# Fitting a nanobody to the helical face of a TetR regulator

The surface this nanobody covers is mostly helical, with charged and polar side chains lying beside a hydrophobic patch. It belongs to a TetR-family transcriptional regulator from Gammaproteobacteria. All structures and binding effects described here come from computation rather than measurement.

Target sequence: MIKVEILKTANFSELIKIAALQLFREKGFSNVSTRDLTQKMNISRSHIYHYYRDWETLKKSTIQYMFENDIQECHAFLNASEKMSASERVNLYIRTLLPDAPSAHWLLYLELWPMAARDADYAKLVHDYSLQWITILEGIISVGMQEGEFLAENAATSARQINTLIDGYSSLLILDYSEDRRSIFLNEISELAFKILKKDF

Starting nanobody: EVQLVESGGRLVRTGGSLRLSCAASGSILYIKAMGWFRQAPGKEREVVALIAINLGTTWHADFVKGRFTISRDNAKNTVYLQMNSLKPEDTAVYYCAADTGGSSGWYWGQGTQVTVSS

Computed backbone of the complex, before any changes:
């Protein structure tokens, strides 16, 4: 159910994406139909397709909306205190991208990989999103290098390597999720990340 | 427009515990993060703890780590700050804040006073 307050602040095309995202979180991308959305919103198919050419266009727009929201959340965290060190920001980045609980949101991200493997449009969406995250980490690393905290020579390469570590550990964590395993994985990623960054103690 | 209502601030003794609550209403769709900040007299406002709305990540400042815990209820409209092992230096006005990802800073509540006595 969409709250009245949300309806007052969003345009209708945005309301469609919000409702679609809620359904995707509940059922996964492959298990939501146009009928589910028309029933949830109490509108017709033609009303939806006034704003979106087809179902796949709406799905891709909703995925991009989800990505944009998550990037904005990360920026809010990173900008909350000017006094965070570059090392603290790297650890915050790692904790943000490693799942901290089984959640519908996390399960959606996992579903994107097989979708991207078989569809070039989804591959581009996921690739462009990954580059945005790598760019955030590159910025953090660059500041740490400028301030002498990191002795690494190439911020972009280090960012890609650390992001690859996070992706690999995330996929392993999902196989048998527990908070104890997450804590171990966070420590391992952080240790490896700071070796890559050549941080002195 | 986002409205934030804090509650729970009061006088407690050193070593005591307190739980702050913050209810969000209004344009909550656009909230990306919520958190707790504090300001002691004559000092700058400082971040205490943060929570990401969709990603679920939490962050705690080093000066409260192990003592304070930010959390969120199942309805996702209310955040809490559980404050344990309170010290006199925790005395401050505590503000709930929300960031919507707009061009300017955070939305702020009116604040709730926490006073820790010796």
């Amino acid at each position: 159910m969409i709250k009245v307050e949300i309806l007052k602040t969003a345009n209708f095309s945005e309301l469609i994406k919000i409702a679609a995202l809620q359904l995707f979180r509940e059922k996964g991308f492959s298990n939501v139909s146009t009928r589910d959305l028309t029933q949830k919103m109490n509108i017709s198919r033609s009303h939806i397709y006034h704003y979106y050419r087809d179902w796949e266009t709406l799905k891709k727009s909703t995925i991009q909306y989800m990505f944009e929201n998550d990037i904005q959340e990360c920026h809010a965290f990173l900008n909350a205190s000017e006094k965070m060190s570059a090392s603290e920001r790297v650890n915050l980045y790692i904790r943000t991208l490693l799942p901290d609980a089984p959640s519908a949101h996390w399960l959606l991200y996992l579903e994107l990989w097989p979708m991207a493997a078989r569809d070039a449009d989804y591959a581009k969406l996921v690739h462009d999103y990954s580059l945005q995250w790598i760019t955030i980490l590159e910025g953090i690393i660059s500041v740490g290098m400028q301030e002498g905290e990191f002795l690494a020579e190439n911020a972009a390469t280090s960012a890609r390597q650390i992001n690859t570590l996070i992706d690999g550990y995330s996929s392993l964590l999902i196989l048998d999720y527990s908070e104890d395993r997450r804590s171990i994985f966070l420590n391992e990623i952080s240790e490896l990340a700071f070796k890559i960054l050549k941080k002195d103690f | 427009e986002v409205q934030l209502v804090e509650s729970g601030g009061r006088l407690v003794r050193t070593g005591g515990s307190l739980r702050l609550s913050c209810a969000a209403s209004g344009s909550i769709l656009y909230i990306k993060a919520m958190g707790w900040f504090r300001q002691a007299p004559g000092k700058e406002r400082e971040v205490v703890a943060l929570i990401a709305i969709n990603l679920g990540t939490t962050w705690h400042a080093d000066f409260v780590k192990g003592r304070f815990t930010i959390s969120r209820d199942n309805a996702k409209n209310t955040v809490y700050l559980q404050m344990n092992s309170l010290k006199p230096e925790d005395t401050a006005v505590y503000y709930c804040a929300a960031d919507t990802g707009g061009s300017s800073g955070w939305y702020w509540g009116q604040g709730t006073q926490v006073t820790v006595s010796s």

Residues are numbered sequentially along each chain, not by an antibody scheme. Each step makes one substitution in the incumbent, the best design so far, and is judged against it.

## The CDR2 and CDR3 loops

Q: Binder T58, in CDR2, hydrogen-bonds through its backbone to target R95. What does T58V do?

A: It is predicted to leave binding about the same, so threonine stays. Valine keeps the backbone bond, which suggests that the hydroxyl matters little.

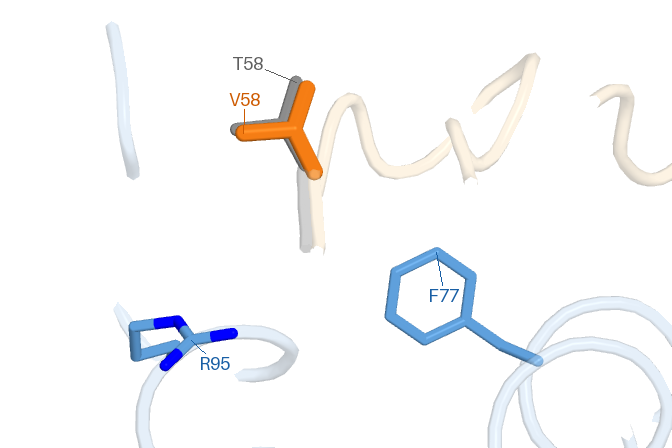
T58V near target F77 and R95, with the old side chain in gray, the new one in orange and target residues in blue. In every panel, a dashed line is a polar contact in that particular model; a bond that most other predictions lack is treated as absent in the text.

Q: Binder S103, in CDR3, has no steady contact with the target. How does S103T fare?

A: Predicted binding is essentially unchanged, and the incumbent stands. Threonine finds no lasting partner either, so its extra methyl probably has nothing to act on.

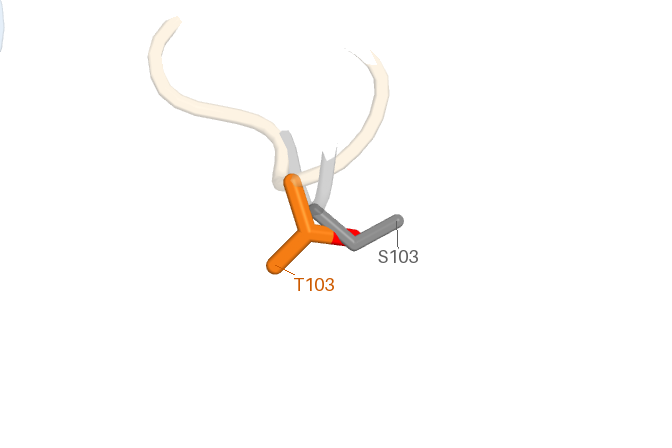
S103T, with no target residue near enough to be drawn.

Q: The backbone of binder I53, in CDR2, hydrogen-bonds to target E73. What follows from I53L?

A: The substitution is predicted to weaken binding and is dropped. The modelled complex is too uncertain for its contacts to be read. Isoleucine branches closer to the backbone than leucine and may help shape the loop, but that is conjecture.

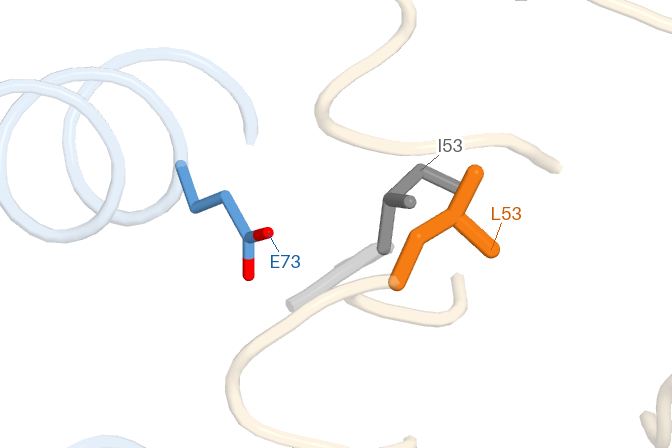
I53L beside target E73.

Q: Binder N54, also in CDR2, hydrogen-bonds to target R25 and rests against E73, bonding to it through both side chain and backbone. What about N54S?

A: Serine is predicted to strengthen binding, and this design becomes the incumbent. It keeps the bonds to target E73 and trades R25 for N69. Elsewhere, binder V47 now meets target S81, binder L55 meets target T96, and binder W106 meets target A80. The smaller side chain may let the nanobody settle closer.

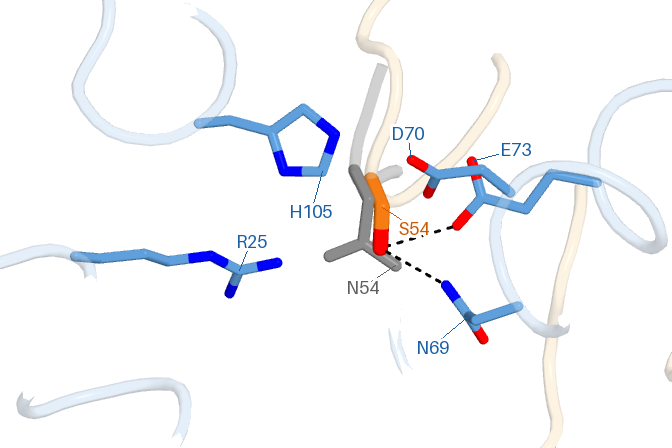
N54S among target R25, N69, D70, E73 and H105.

Q: Binder G102, in CDR3, makes no consistent target contact. What happens with G102Y?

A: It is predicted to diminish binding, so glycine remains. Tyrosine gains no steady partner, while binder V47 and L55 lose touch with target S81 and T96, respectively. Glycine may permit a loop shape that a bulky residue disturbs.

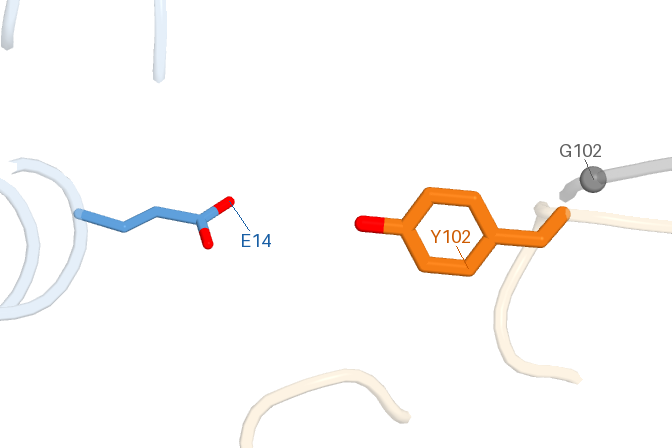
G102Y with target E14.

## The hydrophobic patch and the CDR1 contacts

Q: Binder L50, in CDR2, lies against target F77 and A80. How does L50Y compare?

A: Tyrosine is predicted to weaken binding greatly and is discarded. No reliable placement of the nanobody emerges, so contacts cannot explain the result. The ring may simply be too large for the site.

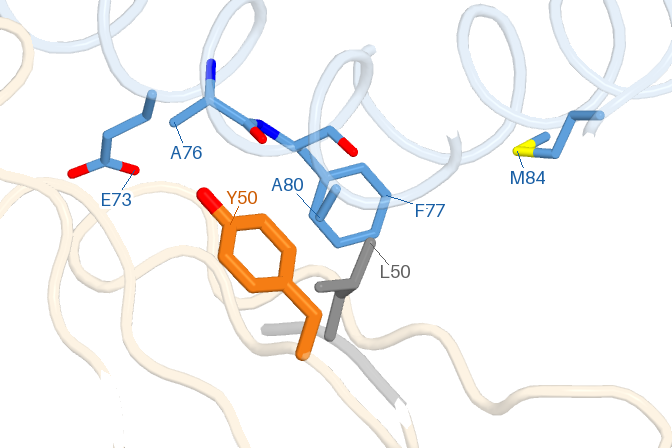
L50Y amid target E73, A76, F77, A80 and M84.

Q: In CDR1, binder L29 touches target I18. What is the effect of L29Y?

A: Little change in binding is predicted, and leucine is retained. Tyrosine also touches target I18, so this position appears to accept a ring without profiting from it.

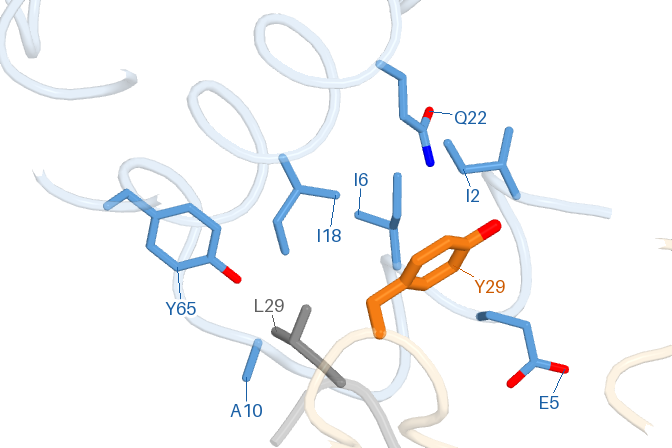
L29Y with nearby target residues, including I6, I18 and Y65.

Q: Its CDR1 neighbour, binder Y30, hydrogen-bonds to target E14. What does Y30N bring?

A: Predicted binding holds roughly level, and the incumbent keeps tyrosine. Asparagine only grazes target E14, and the contacts of binder V47 with target S81 and binder L55 with target T96 disappear. The contacts do not explain why these losses cost so little.

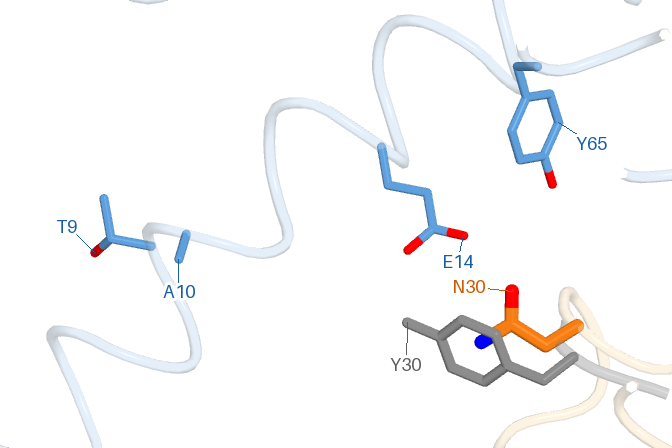
Y30N near target T9, A10, E14 and Y65.

## Around target F77

Q: Binder L50 still spans target F77 and A80. What comes of L50A?

A: Alanine is predicted to diminish binding and is not kept. It touches target F77 but no longer reaches A80, probably leaving part of the hydrophobic patch uncovered.

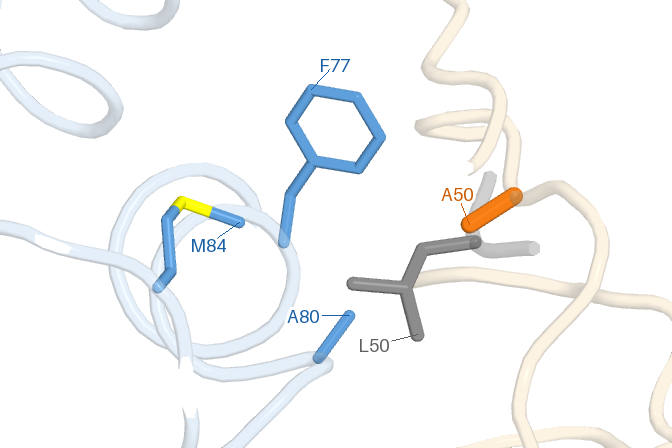
L50A facing target F77, A80 and M84.

Q: And L50W, which replaces that same leucine against target F77 and A80?

A: This substitution is predicted to weaken binding sharply, so leucine stays. Tryptophan touches both target residues, and the contacts alone therefore give no explanation. Taken with tyrosine, it suggests that a large, rigid ring fits poorly here.

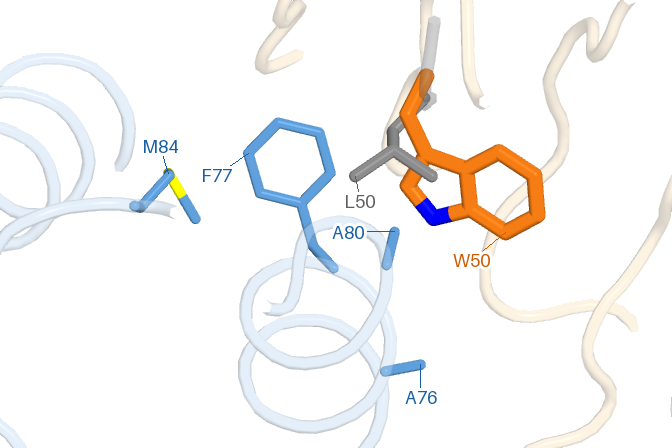
L50W with target A76, F77, A80 and M84.

Q: Binder W59, in CDR2, nestles against target F77, M84 and L92. How does W59L turn out?

A: It is predicted to diminish binding, and tryptophan is retained. Leucine keeps target F77 and M84 but misses L92. Binder V47 loses target S81, and binder L50 and W106 lose target A80, although binder Y30 now leans on target E14. The broad indole probably helps seat this whole side of the interface.

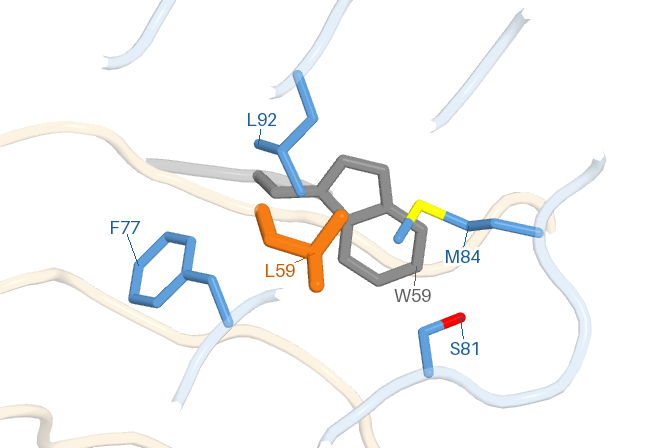
W59L beside target F77, S81, M84 and L92.

Q: L50K puts lysine where the binder's leucine meets target F77 and A80. What results?

A: Lysine is predicted to weaken binding and is set aside. It touches target F77 and hydrogen-bonds to that residue's backbone, but loses A80. Binder V47 and W106 also part from target S81 and A80, respectively. The new bond probably cannot repay the cost of placing a charge in nonpolar surroundings.

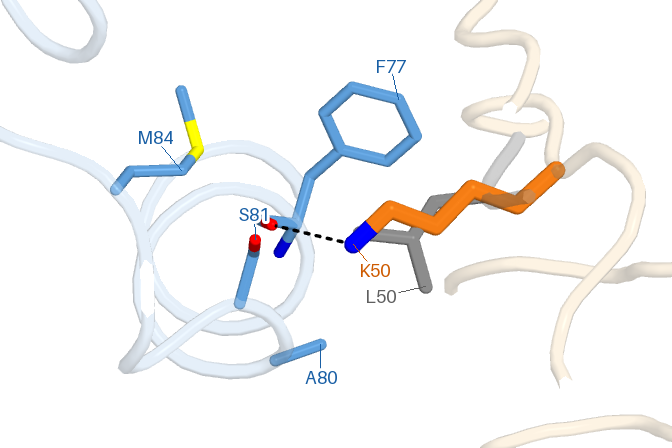
L50K near target F77, A80, S81 and M84.

## Around target E73

Q: Binder L55, in CDR2, touches target D70 and T96, while its backbone hydrogen-bonds to E73. What does L55M do?

A: Methionine is predicted to boost binding greatly, giving a new incumbent that also carries S54. It keeps those contacts, adds packing against target E73 and W106, and bonds through its backbone to target W106. Binder F37 gains target A80, while binder T57 exchanges target F77 for contact with D100 and a hydrogen bond to the backbone of T96. Binder V47 loses target S81, and binder S54 loses its bond to target N69. The flexible, unbranched chain probably threads into space that forked leucine cannot reach.

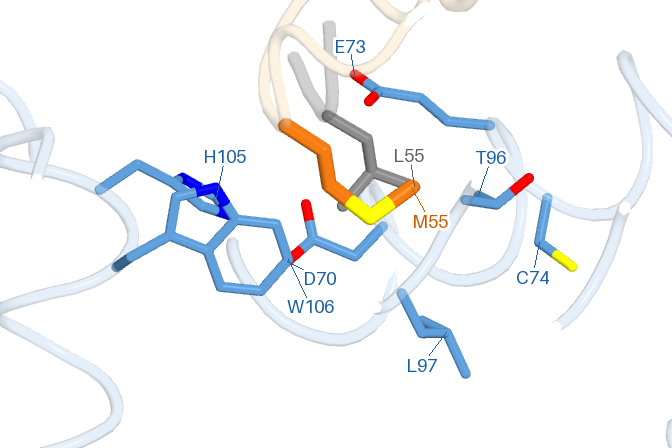
L55M among target D70, E73, C74, T96, L97, H105 and W106.

Q: Binder S54 now hydrogen-bonds to target E73 through its side chain and backbone. Where does S54T lead?

A: It is predicted to diminish binding severely, and serine stays. Threonine keeps those bonds, adds one to target N69 and touches target H105, while binder F37 loses target A80. These contacts do not readily explain so large an effect. The added methyl may crowd the site or strain the loop, which would fit serine's advantage over the larger asparagine.

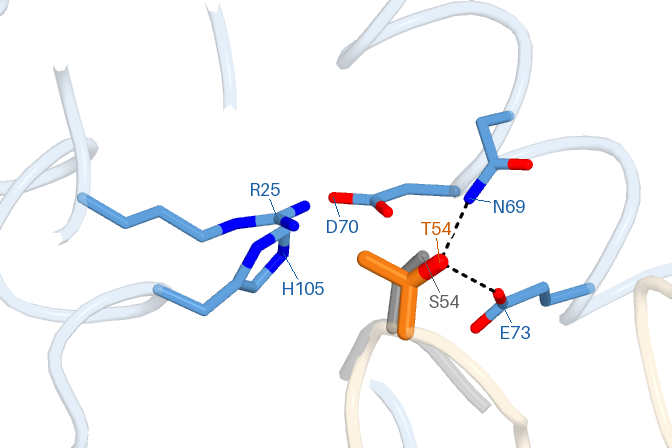
S54T alongside target R25, N69, D70, E73 and H105.

Q: S54G removes the binder side chain that bonds to target E73. How does the design respond?

A: Binding is predicted to stay about the same, so the incumbent keeps serine. Glycine bonds through its backbone to target E73 and H105. Small size thus seems more important here than the hydroxyl, though the new bond may compensate for its loss.

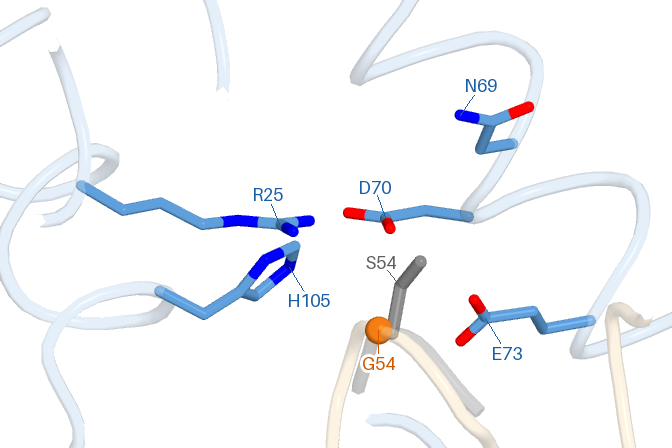
S54G with target R25, N69, D70, E73 and H105.

## The whole interface

The best design combines N54S and L55M. Together they are predicted to strengthen binding greatly over the starting nanobody, and the interface is modelled with confidence.

Final sequence: EVQLVESGGRLVRTGGSLRLSCAASGSILYIKAMGWFRQAPGKEREVVALIAISMGTTWHADFVKGRFTISRDNAKNTVYLQMNSLKPEDTAVYYCAADTGGSSGWYWGQGTQVTVSS

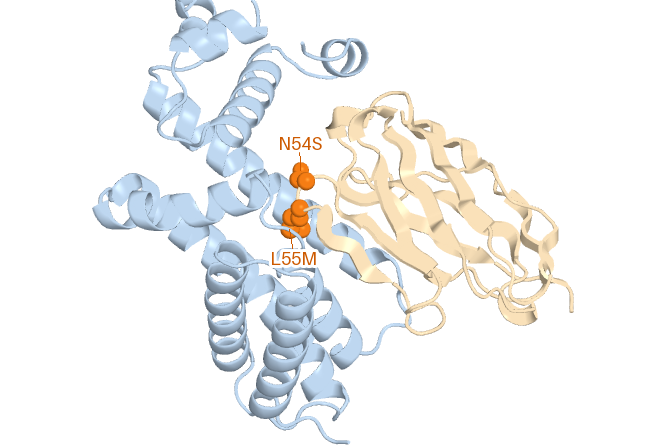
The final complex, with the target in pale blue, the binder in pale orange and the side chains changed by N54S and L55M as orange spheres.

The predictions favor a binder whose CDR2 holds target E73 with hydrogen bonds and covers the hydrophobic patch formed by target F77, A80, M84 and L92. Near E73, they favor a small, unbranched residue at binder position 54, either serine or glycine, with flexible methionine at 55 and isoleucine rather than leucine at 53. Over the patch, they favor medium-sized, aliphatic leucine at binder position 50 and broad tryptophan at 59. Binder positions 29, 30, 58 and 103 each tolerate the one alternative tried.

For predicted binding, the choices to avoid in the binder are large rings, alanine or lysine at 50, threonine or asparagine at 54, leucine in place of W59, and tyrosine in place of G102.